# Editing a minibinder against a DUF4143 domain-containing protein

The target, a DUF4143 domain-containing protein from Eubacteriales: MLKCQRINQAFEPIAVYADLSAFKLYMGDVGLLTMKSGLSQQTVLSGEGNTFMGAVTENYVAQQLAAKSYDLYYWESSSTAELDFVLQKGNQIIGIEVKKGEHVRSRSLSVFVDNYKPAYSIRLSLKNFGEKDGLKSVPLYAAFCI

The starting binder, 68 residues long: SMDAFLSELANKLISGEIDPDEVREELLRYVERNGLDPEYVKQRFGEIYKKRRKSSPFPPPLFDSADD

Predicted starting complex, target first:
Amino acid sequence: MLKCQRINQAFEPIAVYADLSAFKLYMGDVGLLTMKSGLSQQTVLSGEGNTFMGAVTENYVAQQLAAKSYDLYYWESSSTAELDFVLQKGNQIIGIEVKKGEHVRSRSLSVFVDNYKPAYSIRLSLKNFGEKDGLKSVPLYAAFCI
Amino acid sequence: SMDAFLSELANKLISGEIDPDEVREELLRYVERNGLDPEYVKQRFGEIYKKRRKSSPFPPPLFDSADD
Repeated sequence: MLKCQRINQAFEPIAVYADLSAFKLYMGDVGLLTMKSGLSQQTVLSGEGNTFMGAVTENYVAQQLAAKSYDLYYWESSSTAELDFVLQKGNQIIGIEVKKGEHVRSRSLSVFVDNYKPAYSIRLSLKNFGEKDGLKSVPLYAAFCI
Repeated sequence: SMDAFLSELANKLISGEIDPDEVREELLRYVERNGLDPEYVKQRFGEIYKKRRKSSPFPPPLFDSADD
């Protein structure tokens, strides 16, 4: 099981701000589960409008980040904004949004950016690589490159 | 004072005398001991640390937090 701890402040060093009593759990073996269901990882990562496929997509990203030895955090604002992943990469705090389908809102990432003004942010989706105004678009299959 | 405590803690973190997990525990103990708002104390520590790190004569280390 992979543990993703809540933070309410995304400051460096990020481990200072972890709430050890609040966390999400991810399965460490999502790739095997999706192959047993007869779906490709790219097909599963489409994430279109299905709550189950959205959860599998988010878990796939958690698995890929943990395989890169990142400690996992998610961010909650004092209001309703929640950002799927926040990582420390060197001296930088990087916000990561996992786009889970056509109905997934992106406002949480903009709230995070407004609050912390990170050097860049990442949106993982079905779209190809791109970058605009500090936002890096990364295809889901390339999560291992983060 | 709170700022004095937080400044000392920030200096120890910058010098490597303590690590981020130790800082988190010290902040929690300070919050409990003094009946303070943990979010306010964390916010204030973040501001103090950021200022002190910028004035440090040493370059910040490159972290891979997974090794800790």

The site centers on the target's helical Ala15, Val16 and Tyr17 and the loop residues Asn8, Gln9, Phe11, Glu12, Pro13, Ala18 and Leu20. The binder meets it with three helices.

All structures and binding effects here are computed, not observed in experiments. Each variant makes one edit to the baseline, the best design up to that point, and is compared with it.

## 1. R53Y

Q: If you try R53Y in the binder's third helix, what predicted outcome for binding would you anticipate?

A: A large decline. In the baseline, binder Arg53 lies against target Glu12 and forms a salt bridge with it. With tyrosine, the binder cannot be placed reliably on the target. A neutral ring cannot supply that charge pairing, which is a likely cause.

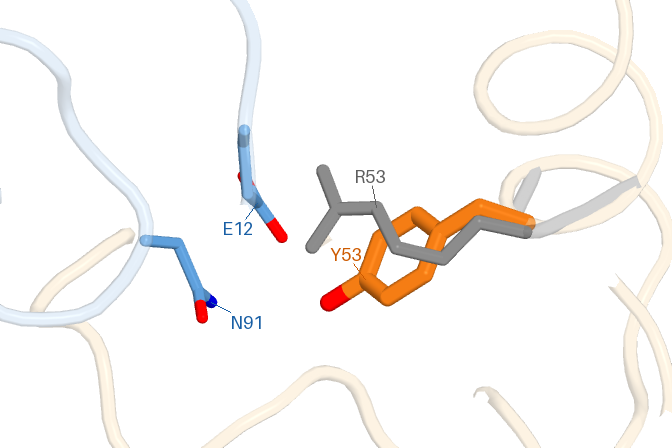
R53Y laid onto the baseline pose near target Glu12 and Asn91, with the old side chain gray, the new one orange and target residues blue. The close-ups each come from a single predicted structure, whose polar contacts are dashed; the text goes by what most predictions agree on, which may be fewer bonds.

## 2. A66L

Q: Quick sanity check on A66L, in the binder's tail: predicted gain, loss, or wash?

A: A wash. Binder Ala66 makes a backbone-to-backbone hydrogen bond with target Ser69, whereas Leu66 finds no lasting contact. Elsewhere, binder Glu39 comes to rest against target Asn8. The tail's hydrogen bond appears dispensable, and Ala66 stays.

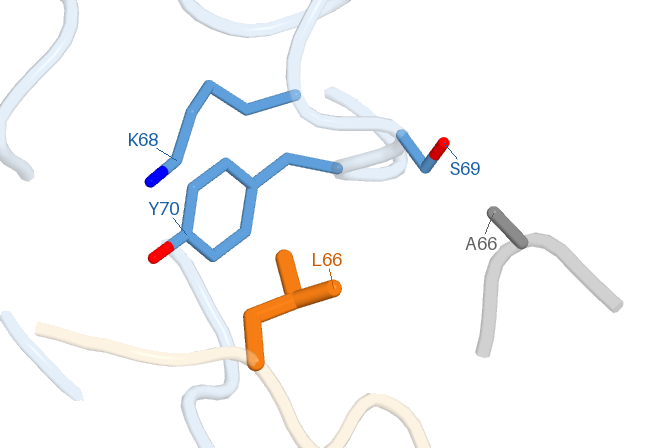
A66L near target Lys68, Ser69 and Tyr70, with the old binder laid onto the new pose.

## 3. R53L

Q: Good or bad for predicted binding: R53L, in the third helix?

A: Bad. Binder Leu53 only grazes target Glu12, where arginine makes a salt bridge. The loss is smaller than with tyrosine, but both uncharged replacements fall short, suggesting that a long, positive side chain suits this acidic neighbor. Arg53 is kept.

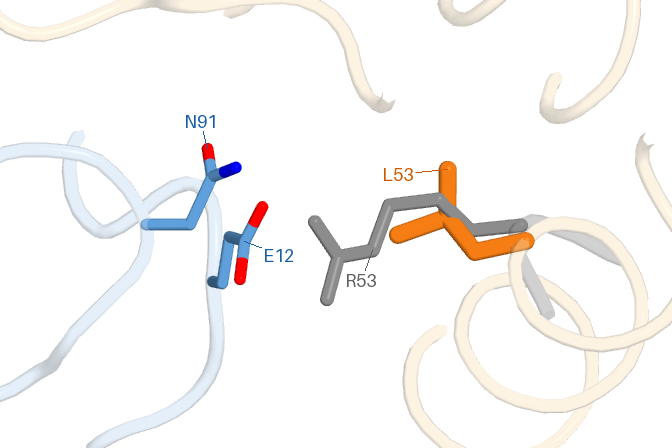
R53L with target Glu12 and Asn91.

## 4. A66R

Q: Up, down, or flat: predicted binding after A66R in the tail?

A: Flat. Binder Arg66 gives up the backbone bond to target Ser69 and lies along Lys68, Ser69 and Tyr70. It also brings its positive charge close to that of Lys68. Repulsion may cancel the added contact, or the tail may simply matter little. The baseline stands.

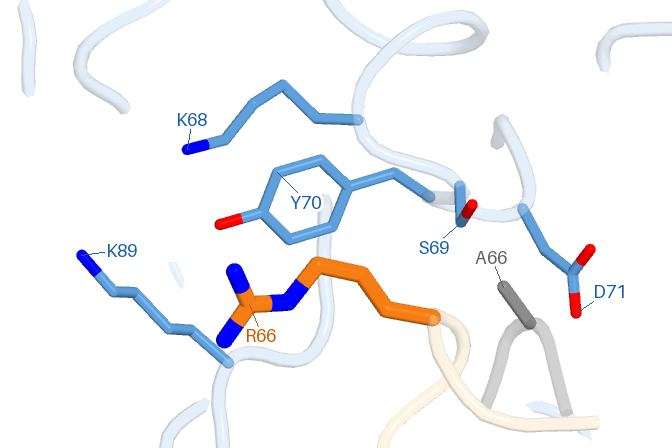
A66R among target Lys68, Ser69, Tyr70, Asp71 and Lys89.

## 5. E39D

Q: Is E39D, in the third helix, a predicted upgrade?

A: No, more of a sidegrade. Binder Glu39 hydrogen-bonds to target Gln9. Aspartate has the same charge but is one carbon shorter, and it hardly reaches Gln9. The glutamate's bond therefore seems to contribute little. The edit is not adopted.

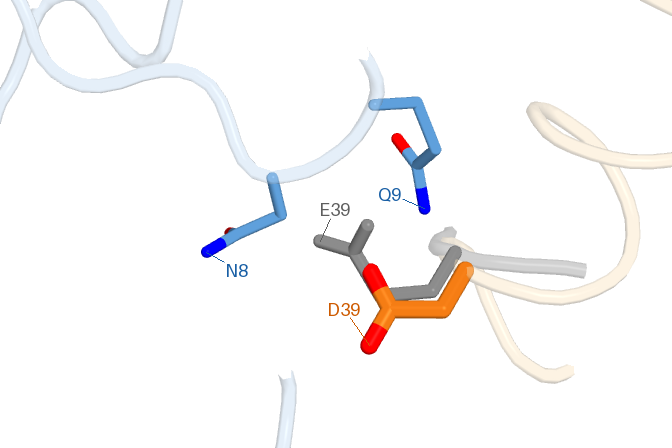
E39D beside target Asn8 and Gln9.

## 6. L13K

Q: Would L13K, in the first helix, be a predicted gain or loss for binding to the target?

A: A large loss. Binder Leu13 rests on the nonpolar ring of target Pro13, and with lysine no dependable pose emerges. A charged group is probably a poor substitute for leucine's compact, greasy fit against that ring.

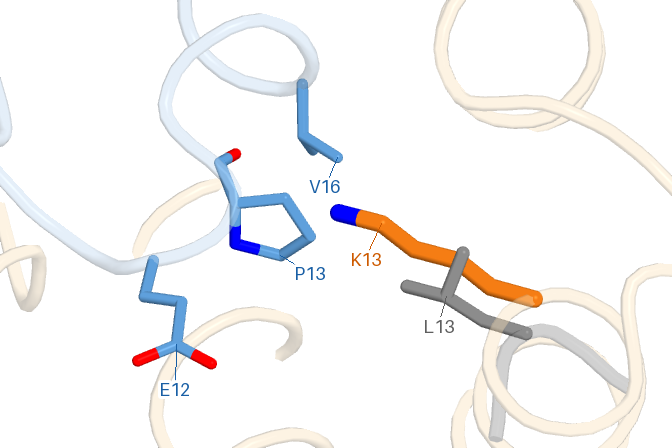
L13K laid onto the baseline pose near target Glu12, Pro13 and Val16.

## 7. A66I

Q: If you try A66I in the tail, what would you expect of computed binding?

A: Essentially no change. Binder Ile66 makes no persistent contact in place of alanine's backbone bond to target Ser69, and binder Glu39 also loses its hydrogen bond to target Gln9. With leucine, arginine and isoleucine all tolerated, position 66 looks peripheral. Alanine remains.

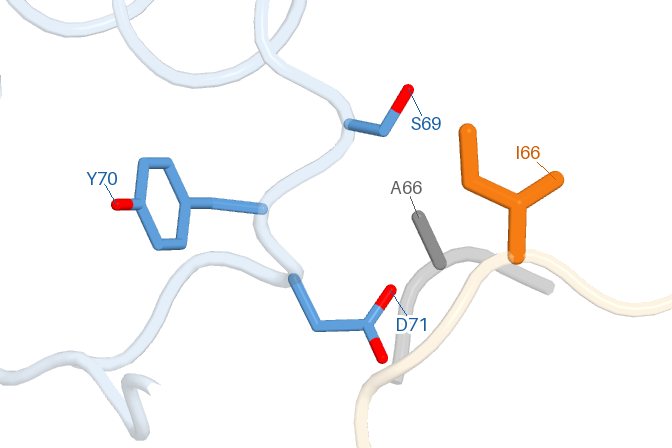
A66I near target Ser69, Tyr70 and Asp71.

## 8. F45V

Q: Quick check on F45V, in the third helix: predicted gain, loss, or wash?

A: Loss, and a large one. Binder Phe45 presses against target Val16, while the valine variant has no trustworthy placement. Valine is also hydrophobic, but it is much shorter and less favorable in a helix. It plausibly leaves a gap at the interface or within the binder itself.

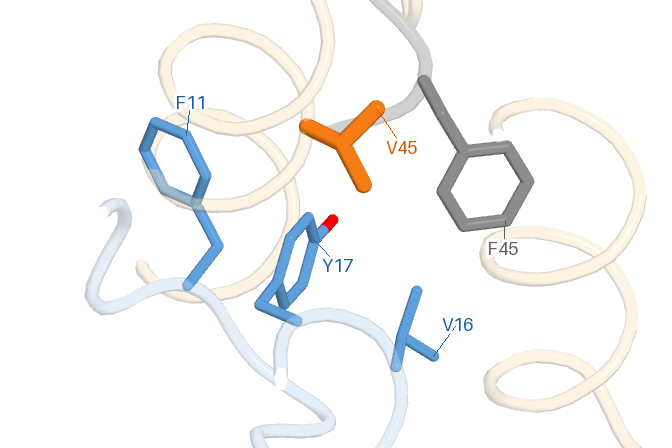
F45V laid onto the baseline pose near target Phe11, Val16 and Tyr17.

## 9. E25F

Q: Good or bad for modelled binding: E25F, in the second helix?

A: Very bad. Binder Glu25 only brushes target Leu20, and a phenylalanine might seem a natural partner for that leucine. Yet the variant's pose is uncertain. So slight an original contact does not explain so large a drop.

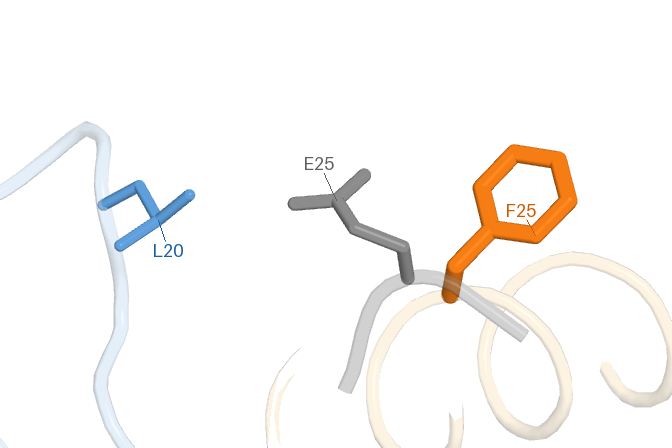
E25F beside target Leu20.

## 10. K42E

Q: Up, down, or flat: predicted binding after K42E in the third helix?

A: Sharply down. Binder Lys42 lies against target Tyr17, and with glutamate the model cannot settle on a bound arrangement. No salt bridge to the target is at stake, so the trouble may be the new negative charge, which is poorly suited to an aromatic ring's face.

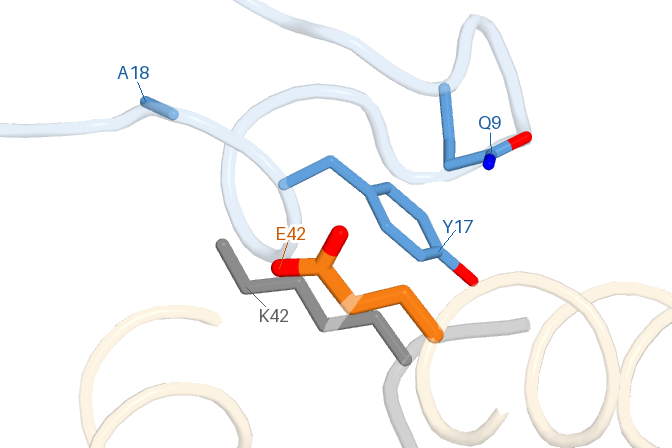
K42E near target Gln9, Tyr17 and Ala18.

## 11. G46K

Q: Is G46K, in the third helix, an upgrade in the predictions?

A: No, a large downgrade. The backbone of binder Gly46 hydrogen-bonds to target Tyr17, and lysine leaves the complex without a credible pose. A flexible, positively charged chain may be hard to accommodate beside target Phe11 and Tyr17, where it could be partly shut off from water.

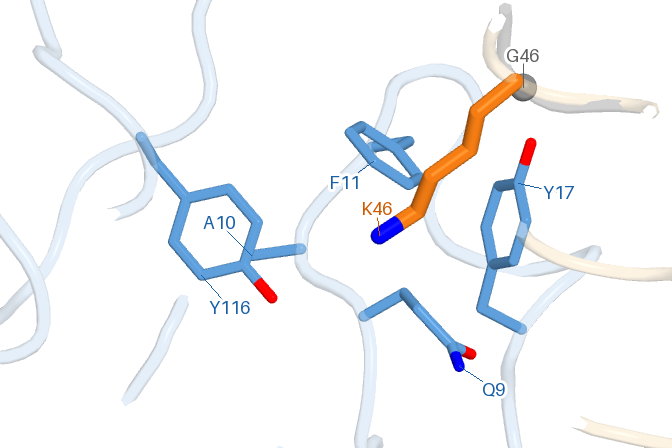
G46K laid onto the baseline pose near target Gln9, Phe11, Tyr17 and Tyr116.

## 12. L13Y

Q: Would L13Y, in the first helix, be a gain or a loss for predicted binding?

A: A loss, though smaller than with lysine. Binder Leu13's contact with target Pro13 again gives way to an unreliable pose. Aromatic rings often stack well on proline, but this spot seems to prefer leucine's size and shape. The baseline is unchanged.

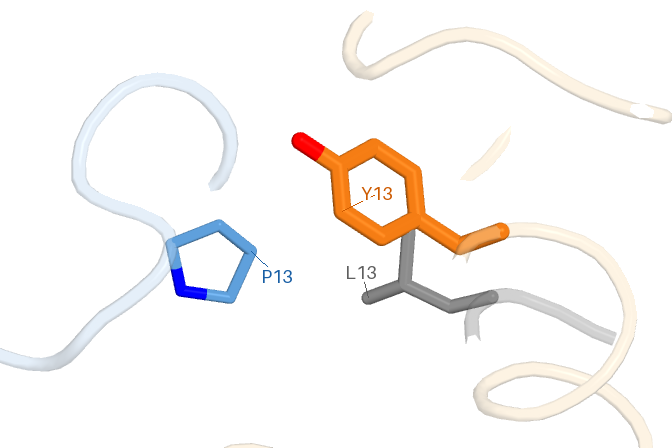
L13Y beside target Pro13.

## 13. D21V

Q: If you try D21V in the second helix, what predicted outcome would you anticipate?

A: Essentially no change. Binder Asp21 just skims target Ala15, and Val21 holds no consistent contact. Binder Glu39 again settles against target Asn8. Position 21 appears to lie on the rim, where a hydrophobic side chain has little to cover. Aspartate stays.

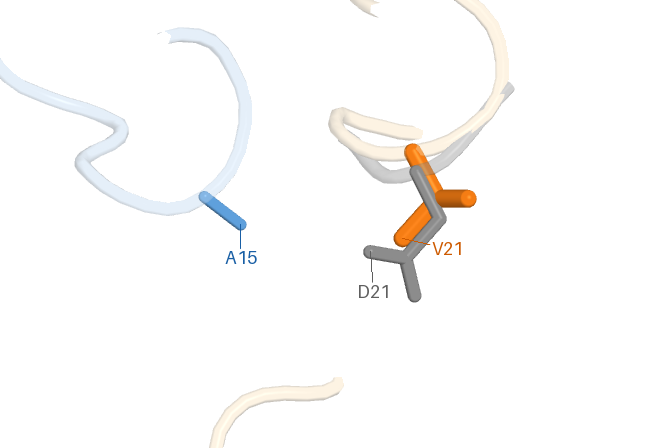
D21V near target Ala15.

## 14. R24P

Q: Quick sanity check on R24P, in the second helix: predicted gain, loss, or wash?

A: A heavy loss. Binder Arg24 hydrogen-bonds to the backbone of target Ala15 and leans on Val16 and Leu20. The proline variant yields no convincing pose. Proline lacks arginine's reach and hydrogen-bond donors, and it also tends to break helices, so lost contacts and a distorted fold could both contribute.

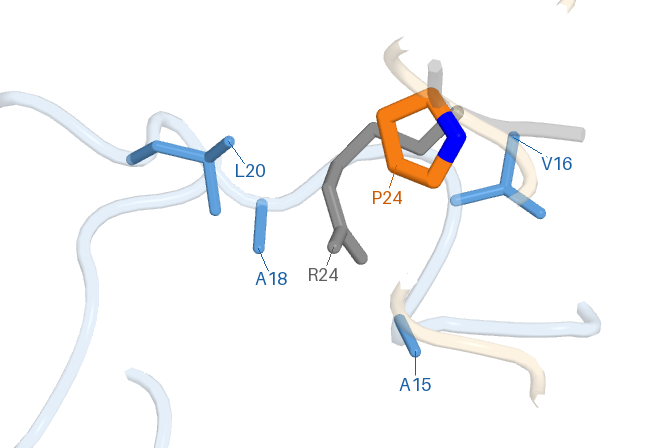
R24P near target Ala15, Val16, Ala18 and Leu20.

## 15. E39L

Q: Good or bad for predicted binding: E39L, in the third helix?

A: Good. Where binder Glu39 hydrogen-bonds to target Gln9, Leu39 bonds to Gln9 through its backbone and nestles against Asn8. Glutamate touches Asn8 in some variants without benefit, so that contact alone is an unlikely explanation. Shedding a charge, which aspartate does not do, may make this edge easier to bury. E39L joins the baseline.

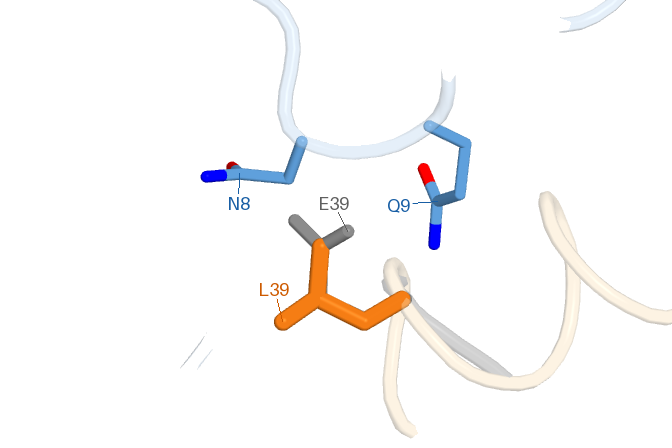
E39L beside target Asn8 and Gln9.

## 16. K42Q

Q: Up, down, or flat: computed binding after K42Q in the third helix?

A: Flat, relative to the baseline that now carries Leu39. Binder Gln42 preserves lysine's contact with target Tyr17 and also touches Gln9. Taken with K42E, this suggests that a positive charge is optional here and a negative one unwelcome. Lys42 is retained.

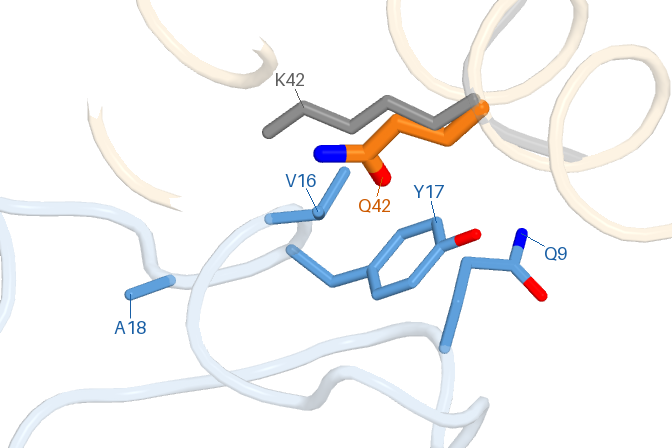
K42Q near target Gln9, Val16, Tyr17 and Ala18.

## 17. G46H

Q: Is G46H, in the third helix, a predicted upgrade?

A: Yes, an upgrade. Binder His46 sits against target Phe11, replacing glycine's backbone bond to Tyr17. Binder Asp64 also loses a contact with target Gln88. A flat, mostly neutral ring probably suits Phe11 better than lysine's charged chain does. Lysine was tried before Leu39 was present, however, so the comparison is imperfect. G46H is carried forward alongside E39L.

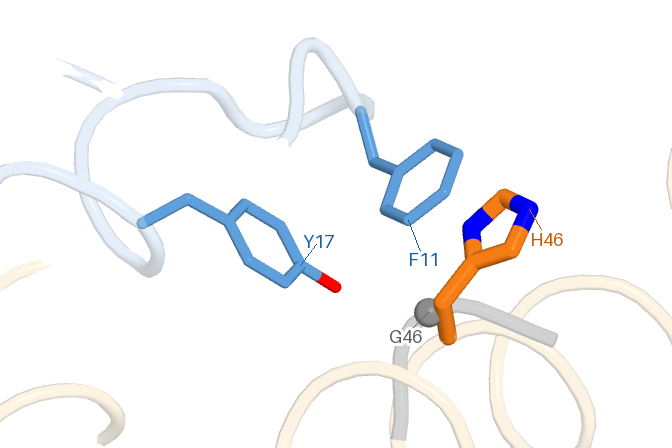
G46H beside target Phe11 and Tyr17.

## 18. Q43I

Q: Would Q43I, in the third helix, be a predicted gain or loss for binding to the target?

A: A large loss. Binder Gln43 rests against target Phe11, but Ile43 keeps no regular contact, and binder Leu39 loses its backbone bond to target Gln9. Although isoleucine is greasier, it is shorter and branches near the backbone, which may spoil how this stretch of helix seats. Gln43 stays.

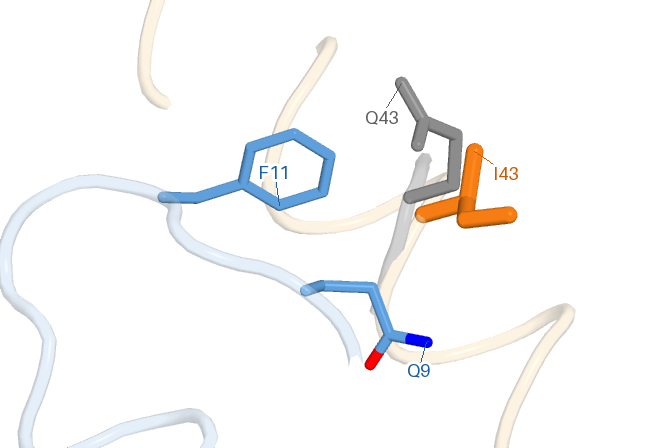
Q43I near target Gln9 and Phe11.

## 19. P20A

Q: If you try P20A in the second helix, what would you expect of modelled binding?

A: Essentially no change. Binder Ala20 touches target Pro13, as Pro20 does. A small nonpolar side chain seems sufficient, with no evident need for proline's rigid ring. The baseline keeps Pro20.

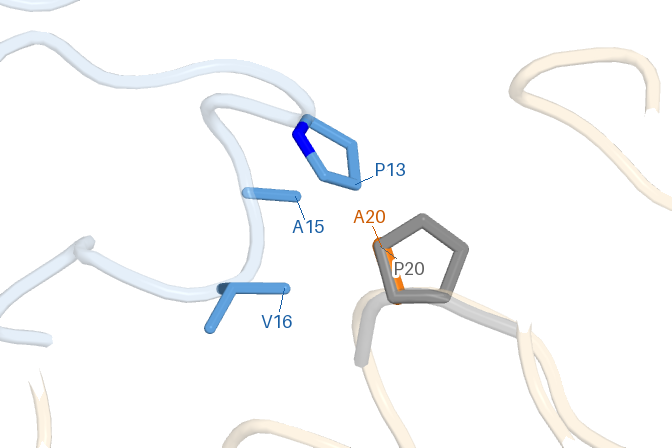
P20A near target Pro13, Ala15 and Val16.

## The best design

The best design carries E39L and G46H, and its sequence is: SMDAFLSELANKLISGEIDPDEVREELLRYVERNGLDPLYVKQRFHEIYKKRRKSSPFPPPLFDSADD

Its predicted binding is far better than that of the starting binder, and its interface is modelled with confidence. In this model, binder Arg24 also reaches target Ala18. Binder Leu39 keeps its backbone bond to target Gln9, but its contact with Asn8 is not among the firm ones, and neither is the salt bridge from binder Arg53 to target Glu12.

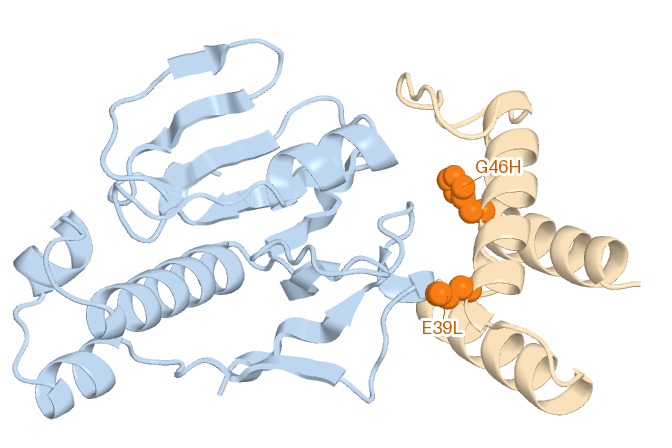
The whole final complex, with the target pale blue, the binder pale orange and the side chains that differ from the start as orange spheres.

## What this target wants

The predictions favor close nonpolar cover for the target's Pro13 and Val16. On the binder, that means leucine at 13, a small residue such as proline or alanine at 20, and the large ring of Phe45. Binder Val23 against target Val16, and binder Tyr49 against target Glu12 and Pro13, also belong to the interface but are untested. Binder Arg24 adds a long side chain that bonds to the backbone of target Ala15.

Facing the target's Gln9, Phe11 and Tyr17, the predictions favor leucine over an acid at binder position 39, lysine or glutamine at 42, glutamine at 43 and histidine at 46. Arginine is the best of the residues tried at 53, near target Glu12, although its salt bridge is less certain in the final model.

The binder edits predicted to hurt are lysine or tyrosine at 13, proline at 24, phenylalanine at 25, glutamate at 42, isoleucine at 43, valine at 45, lysine at 46, and leucine or tyrosine at 53. The substitutions tried at 21 and 66 make little difference. Added hydrophobicity alone is a poor guide, since the predictions seem to reward it only where the side chain's shape fits the target.